The target is the HMA domain-containing protein from Candidatus Lambdaproteobacteria, possibly one domain of it.

Target sequence: MKNATLKVEKMKCGGCTSKVEGIAKEFGLAEAKASFETGLLELGFEGDPDLNQLAQKITQAGYPAQLG

Starting nanobody, with both chains numbered sequentially: EVQLVESGGGLVQPGGSLRLSCTTSTSLSRIAIVGWYRQAPGKQRELVASITKLGYTRYADSMKGRFTISRDNARNTVFLEMNNLTTEDTAVYYCNAFIVVRPGRGLDYWGQGTQVTVSS

Co-folded model of the target and the binder:
């Protein structure tokens, strides 16, 4: 299993982290864990997913995101 | 190929309401995110509202409290209820569907748009 991290701004609570994690899982990643305390989204996956596209969709949801 | 058909646009007076519909050619259960965007002449297309497959919603700050996005899975339709409209809401409104076509890869599909005009 491969891993990656996104920096995600504006997560303020558990509702925000659940929304961000949900987007990543709907995108097809095996694991996604977000923390509003650190501002990080930790990802687990196989293959070669388009993480830039994922970051764009998380940003469009209101949480500016970029590859770390 | 996924097709999106917007309807419900038209002319309305300031303070009025409209309900836009976006009917999809595929099940809403296959669509990760459905969004409403708008573009006024000379401006960039901007997000109005979105709703995920799980029901999480997002509204642009200027629309919050006036607009409501919802979905009807049985009819493959997403709605945008627009209330207290002002002339600044005049734009072409587009439906967008983001579909994950394989793990880690998605595609955006766009409708042709429906005109909303707010004028006295």

Every structure and every binding outcome described here is computed; none has been measured.

The first mutant is V34I/R58Y, made in the starting nanobody, with one mutation in CDR1 and one in CDR2. If V34I/R58Y is tested, it should come out far ahead of the parent sequence. Residue 34 has no steady contact with the target as either Val or Ile. At residue 58, Arg lies against target Ala61 and Gly62, and Tyr covers the same two residues. The binder's Tyr56 also gains contact with target Ser18. A neutral aromatic ring probably suits this small, uncharged patch better than a charged Arg does, but the two mutations are made together, so neither can be given the credit alone. Both are carried forward, and V34I/R58Y becomes the parent sequence.

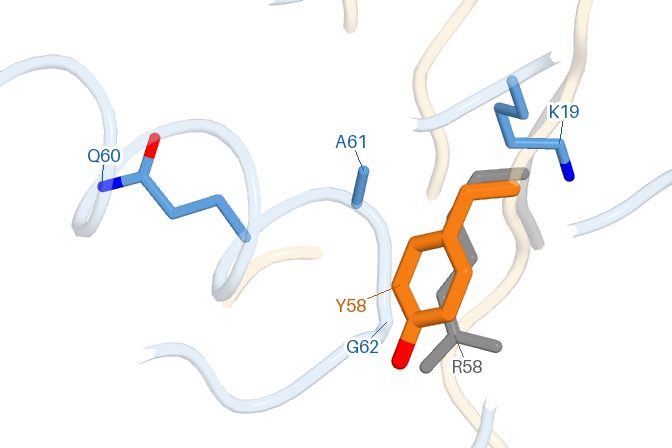
R58Y in close-up, with the old side chain in gray, the new one in orange and target residues Lys19, Gln60, Ala61 and Gly62 in blue. Here and below, any dashes link polar atoms that lie close in one sampled model; the description keeps to bonds found in a majority of the models.

The next mutant is F98S, in CDR3. The complex formed by the target and the binder bearing F98S is likely looser than with the parent sequence. Phe98 lies across target Phe27, Gln53 and the chain of Lys57. Ser98 gives up that coverage and hydrogen-bonds to target Lys57 and Gln60 instead. Other binder residues also shift: Ile33 now touches target Gln60, while Ala32 loses target Glu26 and Thr57 loses its backbone hydrogen bond to target Lys19. The likely reason for the loss is that a small polar side chain can't replace the broad nonpolar surface of Phe, even with new hydrogen bonds. The parent sequence stays V34I/R58Y.

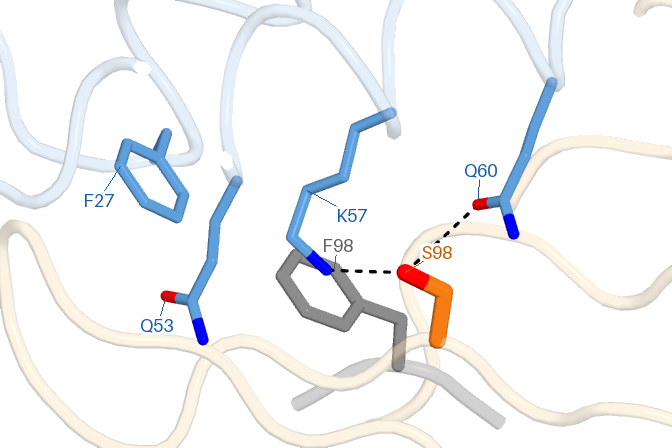
F98S in close-up, shown with target residues Phe27, Gln53, Lys57 and Gln60.

T57I swaps a polar CDR2 residue for a nonpolar one. The predicted affinity of the T57I variant, set against the parent sequence, comes out about even. In the parent, the backbone of Thr57 hydrogen-bonds to target Lys19. In the mutant that bond is gone, Ile57 makes only marginal contact with Lys19, and the binder's Tyr56 loses target Ser18. The lost contacts would suggest some harm, yet little is predicted. One reading is that this edge of the interface contributes modestly. With no clear gain, T57I is not carried forward.

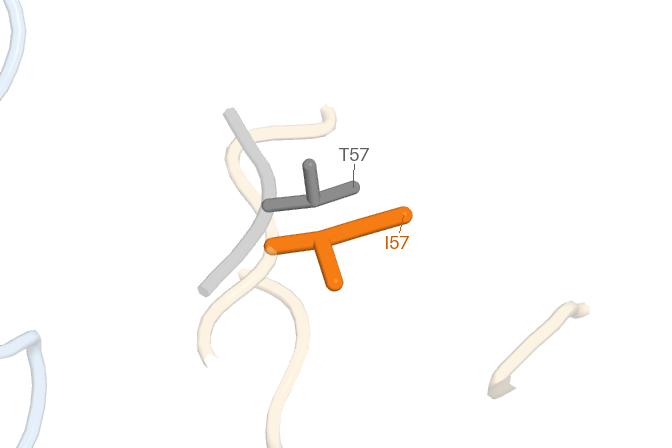
T57I in close-up, where no target residue lies near enough to be drawn.

I33T/F98S returns to Ser at residue 98 and adds a change in CDR1. The I33T/F98S variant shows far poorer predicted binding. In the parent, Ile33 rests against target Lys57, beside Phe98 with its contacts to target Phe27, Gln53 and Lys57. For the double mutant the modelling settles on no reliable placement, so its new contacts can't be described. F98S alone is predicted to be harmful, though less so, which suggests that I33T adds to the damage when Ser98 is present. Both mutations replace nonpolar surface with something smaller and more polar. I33T is not tested alone, so its separate effect remains open. The parent sequence is unchanged.

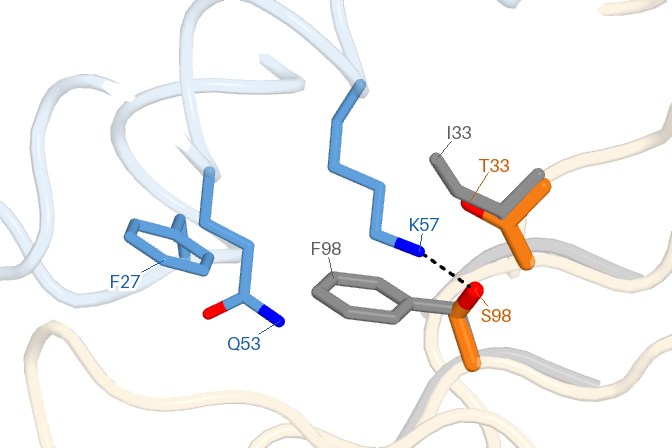
F98S and I33T in close-up, shown with target residues Phe27, Gln53 and Lys57.

G106R/D108E changes two residues near the end of CDR3. If G106R/D108E is tested, it should come out far behind the parent sequence. The backbone of Gly106 hydrogen-bonds to target Gln53, and Asp108 forms a salt bridge with target Lys57. The mutant has no dependable modelled pose, so the fate of either contact is unknown. Glu keeps the negative charge of Asp but is longer, whereas Arg puts a large charged side chain where Gly has none. Crowding at residue 106 is a plausible cause, but the pair alone can't show which mutation matters more. Neither is kept.

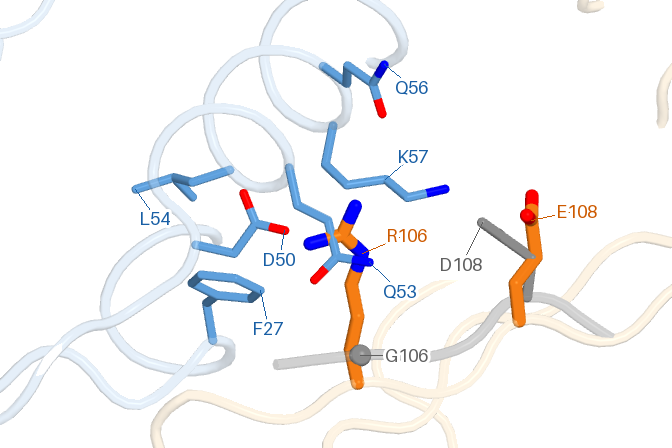
G106R and D108E, laid onto the earlier design's pose, with target residues Phe27, Asp50, Gln53, Leu54, Gln56 and Lys57.

P103Y places a large aromatic residue in the middle of CDR3. The complex formed by the target and the binder bearing P103Y is likely looser than with the parent sequence. Pro103 only grazes target Phe27 and Gly28. Tyr103 reaches further, lying against target Gly28, Glu46 and Pro49 and hydrogen-bonding to the backbone of Glu46. On contacts alone this looks like an improvement, so they don't explain the predicted loss. It is a useful reminder that more contacts need not mean stronger binding. Pro103 stays.

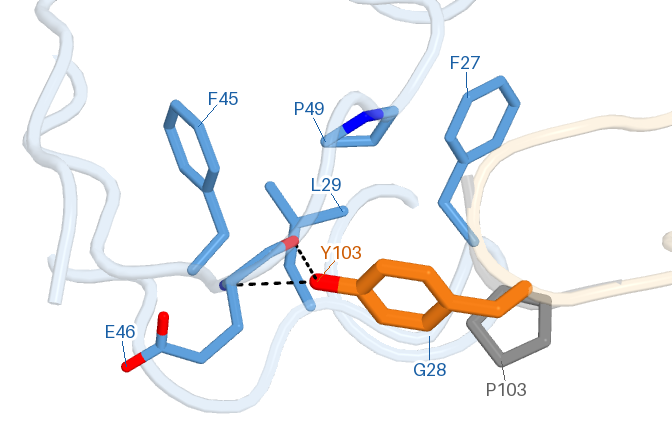
P103Y in close-up, shown with target residues Phe27, Gly28, Leu29, Phe45, Glu46 and Pro49.

G106H tests residue 106 by itself. The predicted affinity of the G106H variant, set against the parent sequence, comes out far behind. Gly106 contributes a backbone hydrogen bond to target Gln53, and no trustworthy pose emerges once His takes its place. Because this is a single mutation, the predicted loss belongs to residue 106 alone. The simplest inference is that there is little room here for a side chain of this size. Gly106 is retained.

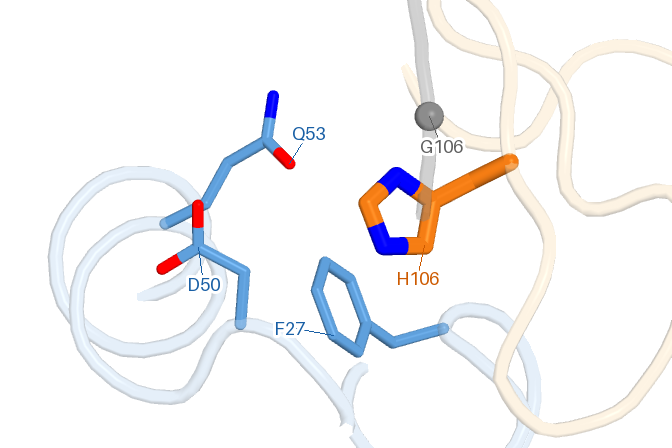
G106H in close-up, shown with target residues Phe27, Asp50 and Gln53.

G106L puts a nonpolar side chain at the same position. The G106L variant shows far poorer predicted binding. Again the parent's backbone hydrogen bond from Gly106 to target Gln53 is the contact at stake, and again the mutant's placement is too uncertain to say what replaces it. Leu has neither the ring nor the polarity of His, yet the predicted penalty is similarly large. That points toward the presence of a bulky side chain, more than its chemistry, as the likely problem. The parent sequence remains V34I/R58Y.

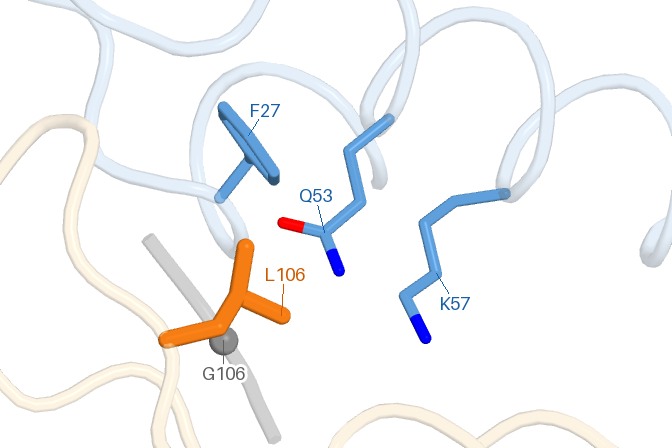
G106L in close-up, shown with target residues Phe27, Gln53 and Lys57.

R102V removes a positive charge from CDR3. If R102V is tested, it should come out about level with the parent sequence. Arg102 has only a glancing contact with target Phe27, and Val102 has much the same. A side chain that does so little at the interface can probably be exchanged at little cost, even when the exchange removes a charge. Since nothing is clearly gained, Arg102 stays in the parent.

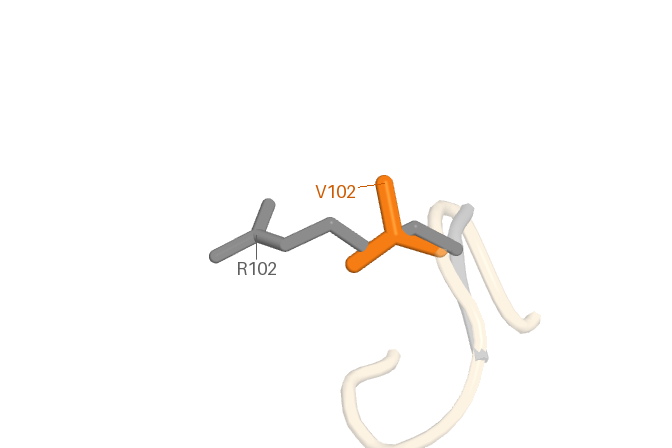
R102V in close-up, where no target residue lies near enough to be drawn.

S50M lengthens a small polar side chain in CDR2. The complex formed by the target and the binder bearing S50M is likely tighter than with the parent sequence. Ser50 has no steady contact with the target, whereas Met50 reaches target Ala61 and rests against it. Around it, the binder's Lys53 exchanges its salt bridge with target Glu26 for a backbone hydrogen bond to the same residue. Leu54 gains a similar backbone bond, Thr52 now touches Glu26, and Ala32 lets go of it. A plausible source of the gain is the new nonpolar contact between Met50 and Ala61. S50M is carried forward, making the parent V34I/S50M/R58Y.

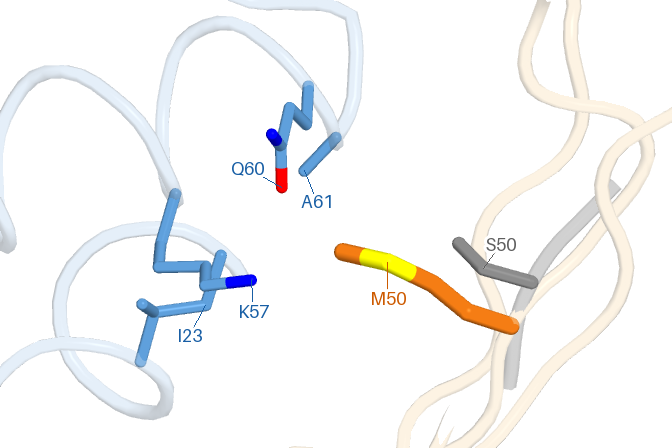
S50M in close-up, shown with target residues Ile23, Lys57, Gln60 and Ala61.

Y58W exchanges one large aromatic residue for another in CDR2. The predicted affinity of the Y58W variant, set against the parent sequence, comes out far behind. Tyr58 lies against target Lys19, Ile23, Ala61 and Tyr63, and its side chain hydrogen-bonds to the backbone of Lys19. Trp58 covers the same four residues but bonds to the backbone of Ala61 instead. Elsewhere, the binder's Thr52, Lys53 and Leu54 lose their newer contacts with target Glu26. The bulkier Trp may disturb the neighboring CDR2 residues, though the contacts don't fully account for so large a loss. Tyr58 stays.

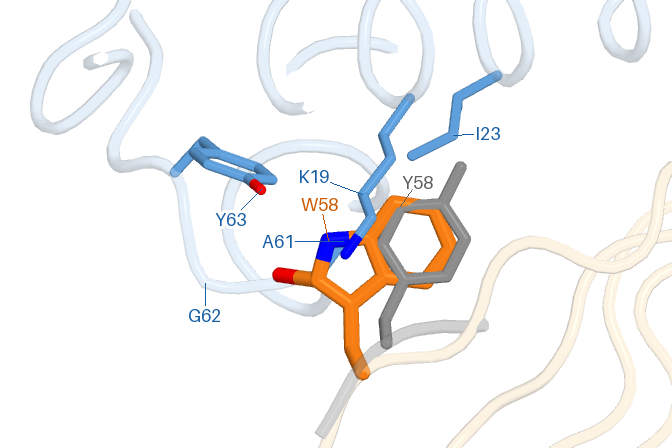
Y58W in close-up, shown with target residues Lys19, Ile23, Ala61, Gly62 and Tyr63.

V100F enlarges a nonpolar residue in CDR3. The V100F variant shows better predicted binding. Val100 touches target Phe27, while Phe100 covers both Phe27 and Glu26. The binder's Ile33, Leu54 and Arg105 gain contact with target Lys57, Lys25 and Asp50 respectively. There are losses too: Lys53 no longer lies against Glu26, Pro103 leaves Gly28, and Gly104 gives up its backbone bond with Phe27. The larger aromatic surface facing target Phe27 probably outweighs them. V100F is carried forward, and the parent becomes V34I/S50M/R58Y/V100F.

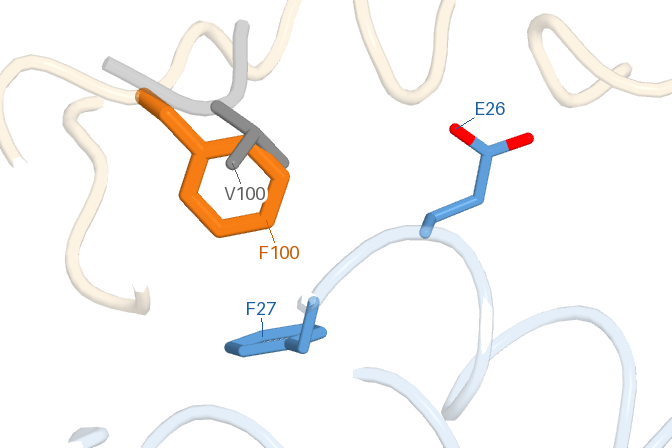
V100F in close-up, shown with target residues Glu26 and Phe27.

Y58V returns to residue 58 with a much smaller nonpolar side chain. If Y58V is tested, it should come out far behind the parent sequence. Tyr58 contacts target Lys19, Ile23 and Ala61 and hydrogen-bonds to the backbone of Lys19. Val58 still touches Lys19 and Ala61 but loses Ile23 and the hydrogen bond. Other binder contacts go as well: Tyr37 with target Gln60, Leu54 with Lys25, and Tyr56 with Lys19. Val is probably too small to fill the space and has no polar group to replace the lost bond. The parent is unchanged.

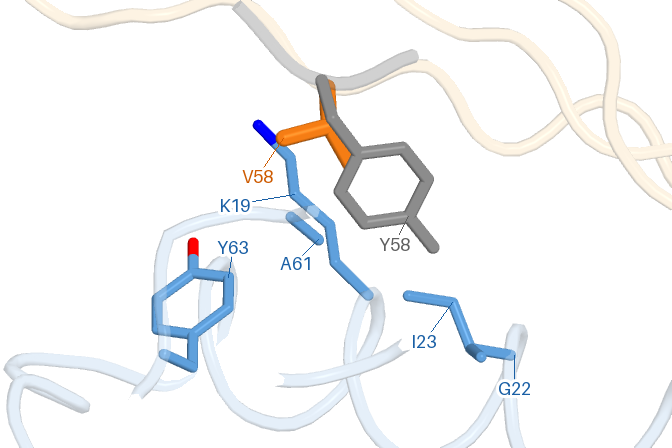
Y58V in close-up, shown with target residues Lys19, Gly22, Ile23, Ala61 and Tyr63.

G106N places a fairly compact polar side chain at residue 106. The complex formed by the target and the binder bearing G106N is likely much looser than with the parent sequence. The backbone hydrogen bond from Gly106 to target Gln53 is once more the contact at risk, and the mutant gives no reliable pose. Asn is smaller than Arg and close in size to Leu, but polar, and it fares no better. The inference that this position tolerates no sizeable side chain therefore still fits. Gly106 stays.

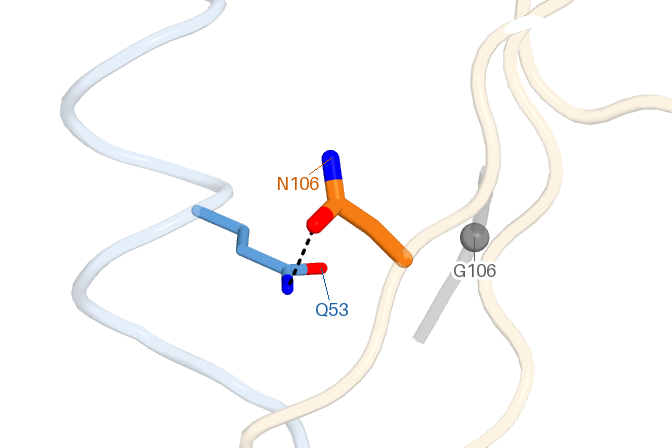
G106N in close-up, shown with target residue Gln53.

Y58M tries a long, flexible nonpolar side chain at residue 58. The predicted affinity of the Y58M variant, set against the parent sequence, comes out behind. Met58 keeps Tyr58's contacts with target Lys19, Ile23 and Ala61 but not the hydrogen bond to the backbone of Lys19, and the binder's Leu54 loses target Lys25. Losing that hydrogen bond is a reasonable explanation, since the nonpolar contacts at this position survive. The parent keeps Tyr58.

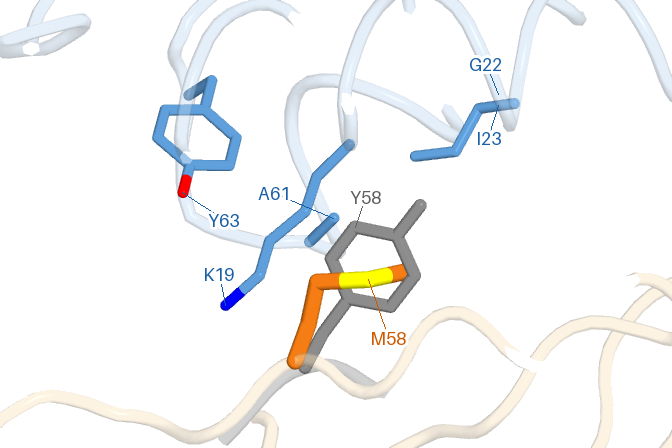
Y58M in close-up, shown with target residues Lys19, Gly22, Ile23, Ala61 and Tyr63.

F100Y/D108G makes two changes in CDR3. The F100Y/D108G variant shows far poorer predicted binding. Phe100 lies against target Glu26 and Phe27, and Asp108 forms a salt bridge with target Lys57. The mutant has no dependable pose, but Gly has no charge with which to keep that salt bridge. Its loss may contribute, while F100Y adds a polar group to a ring in a largely nonpolar contact. The two effects can't be separated, so neither mutation can be blamed alone.

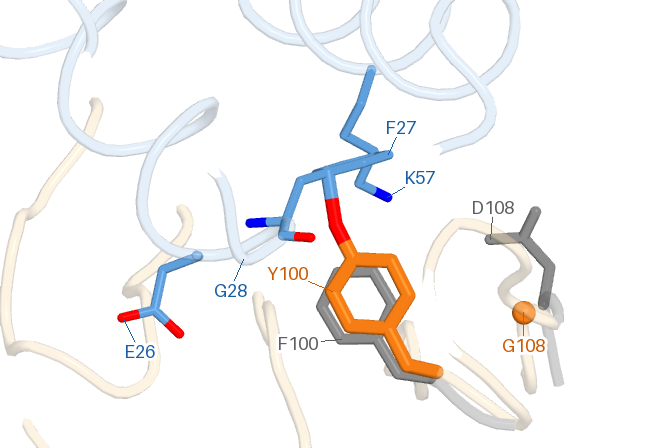
F100Y and D108G in close-up, shown with target residues Glu26, Phe27, Gly28 and Lys57.

The best design overall is V34I/S50M/R58Y/V100F, predicted to bind far better than the starting nanobody.

Final sequence: EVQLVESGGGLVQPGGSLRLSCTTSTSLSRIAIIGWYRQAPGKQRELVAMITKLGYTYYADSMKGRFTISRDNARNTVFLEMNNLTTEDTAVYYCNAFIFVRPGRGLDYWGQGTQVTVSS

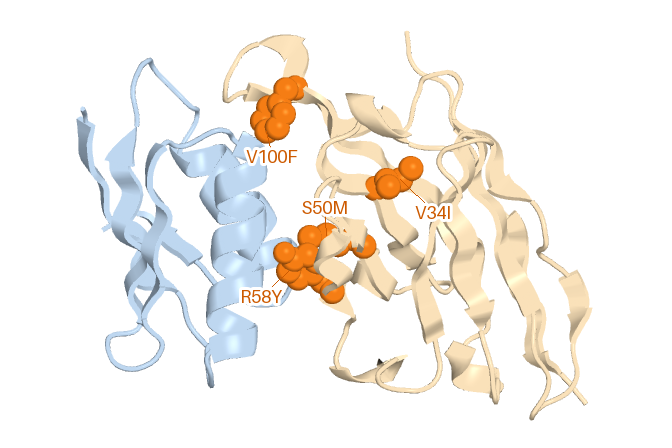
The whole final complex, with the target in pale blue, the binder in pale orange and the side chains that differ from the start as orange spheres.

For this target, the predictions favor a binder that combines nonpolar and aromatic surface with a few well-placed polar contacts. In CDR3, residue 98 wants a large aromatic such as Phe against target Phe27, Gln53 and Lys57, and Ser is a poor substitute. Residue 100 gains from Phe over Val beside Phe27 and Glu26; Tyr there is tested only alongside D108G, so its own effect is unknown. Residue 106 should stay Gly, since Arg, His, Leu and Asn all appear with large predicted losses, although Arg is tested only with D108E.

In CDR2, Tyr is the best residue tried at 58, combining nonpolar contact with a hydrogen bond to the backbone of Lys19; Trp, Val and Met all fall behind. Residue 50 favors Met, which reaches Ala61. An acidic residue at 108 is worth keeping for its salt bridge with Lys57, though both changes there are paired with others. Ile33 also deserves caution, as its loss is tested only alongside F98S. Residues 57 and 102 look more tolerant, while P103Y warns against adding bulk simply to collect contacts.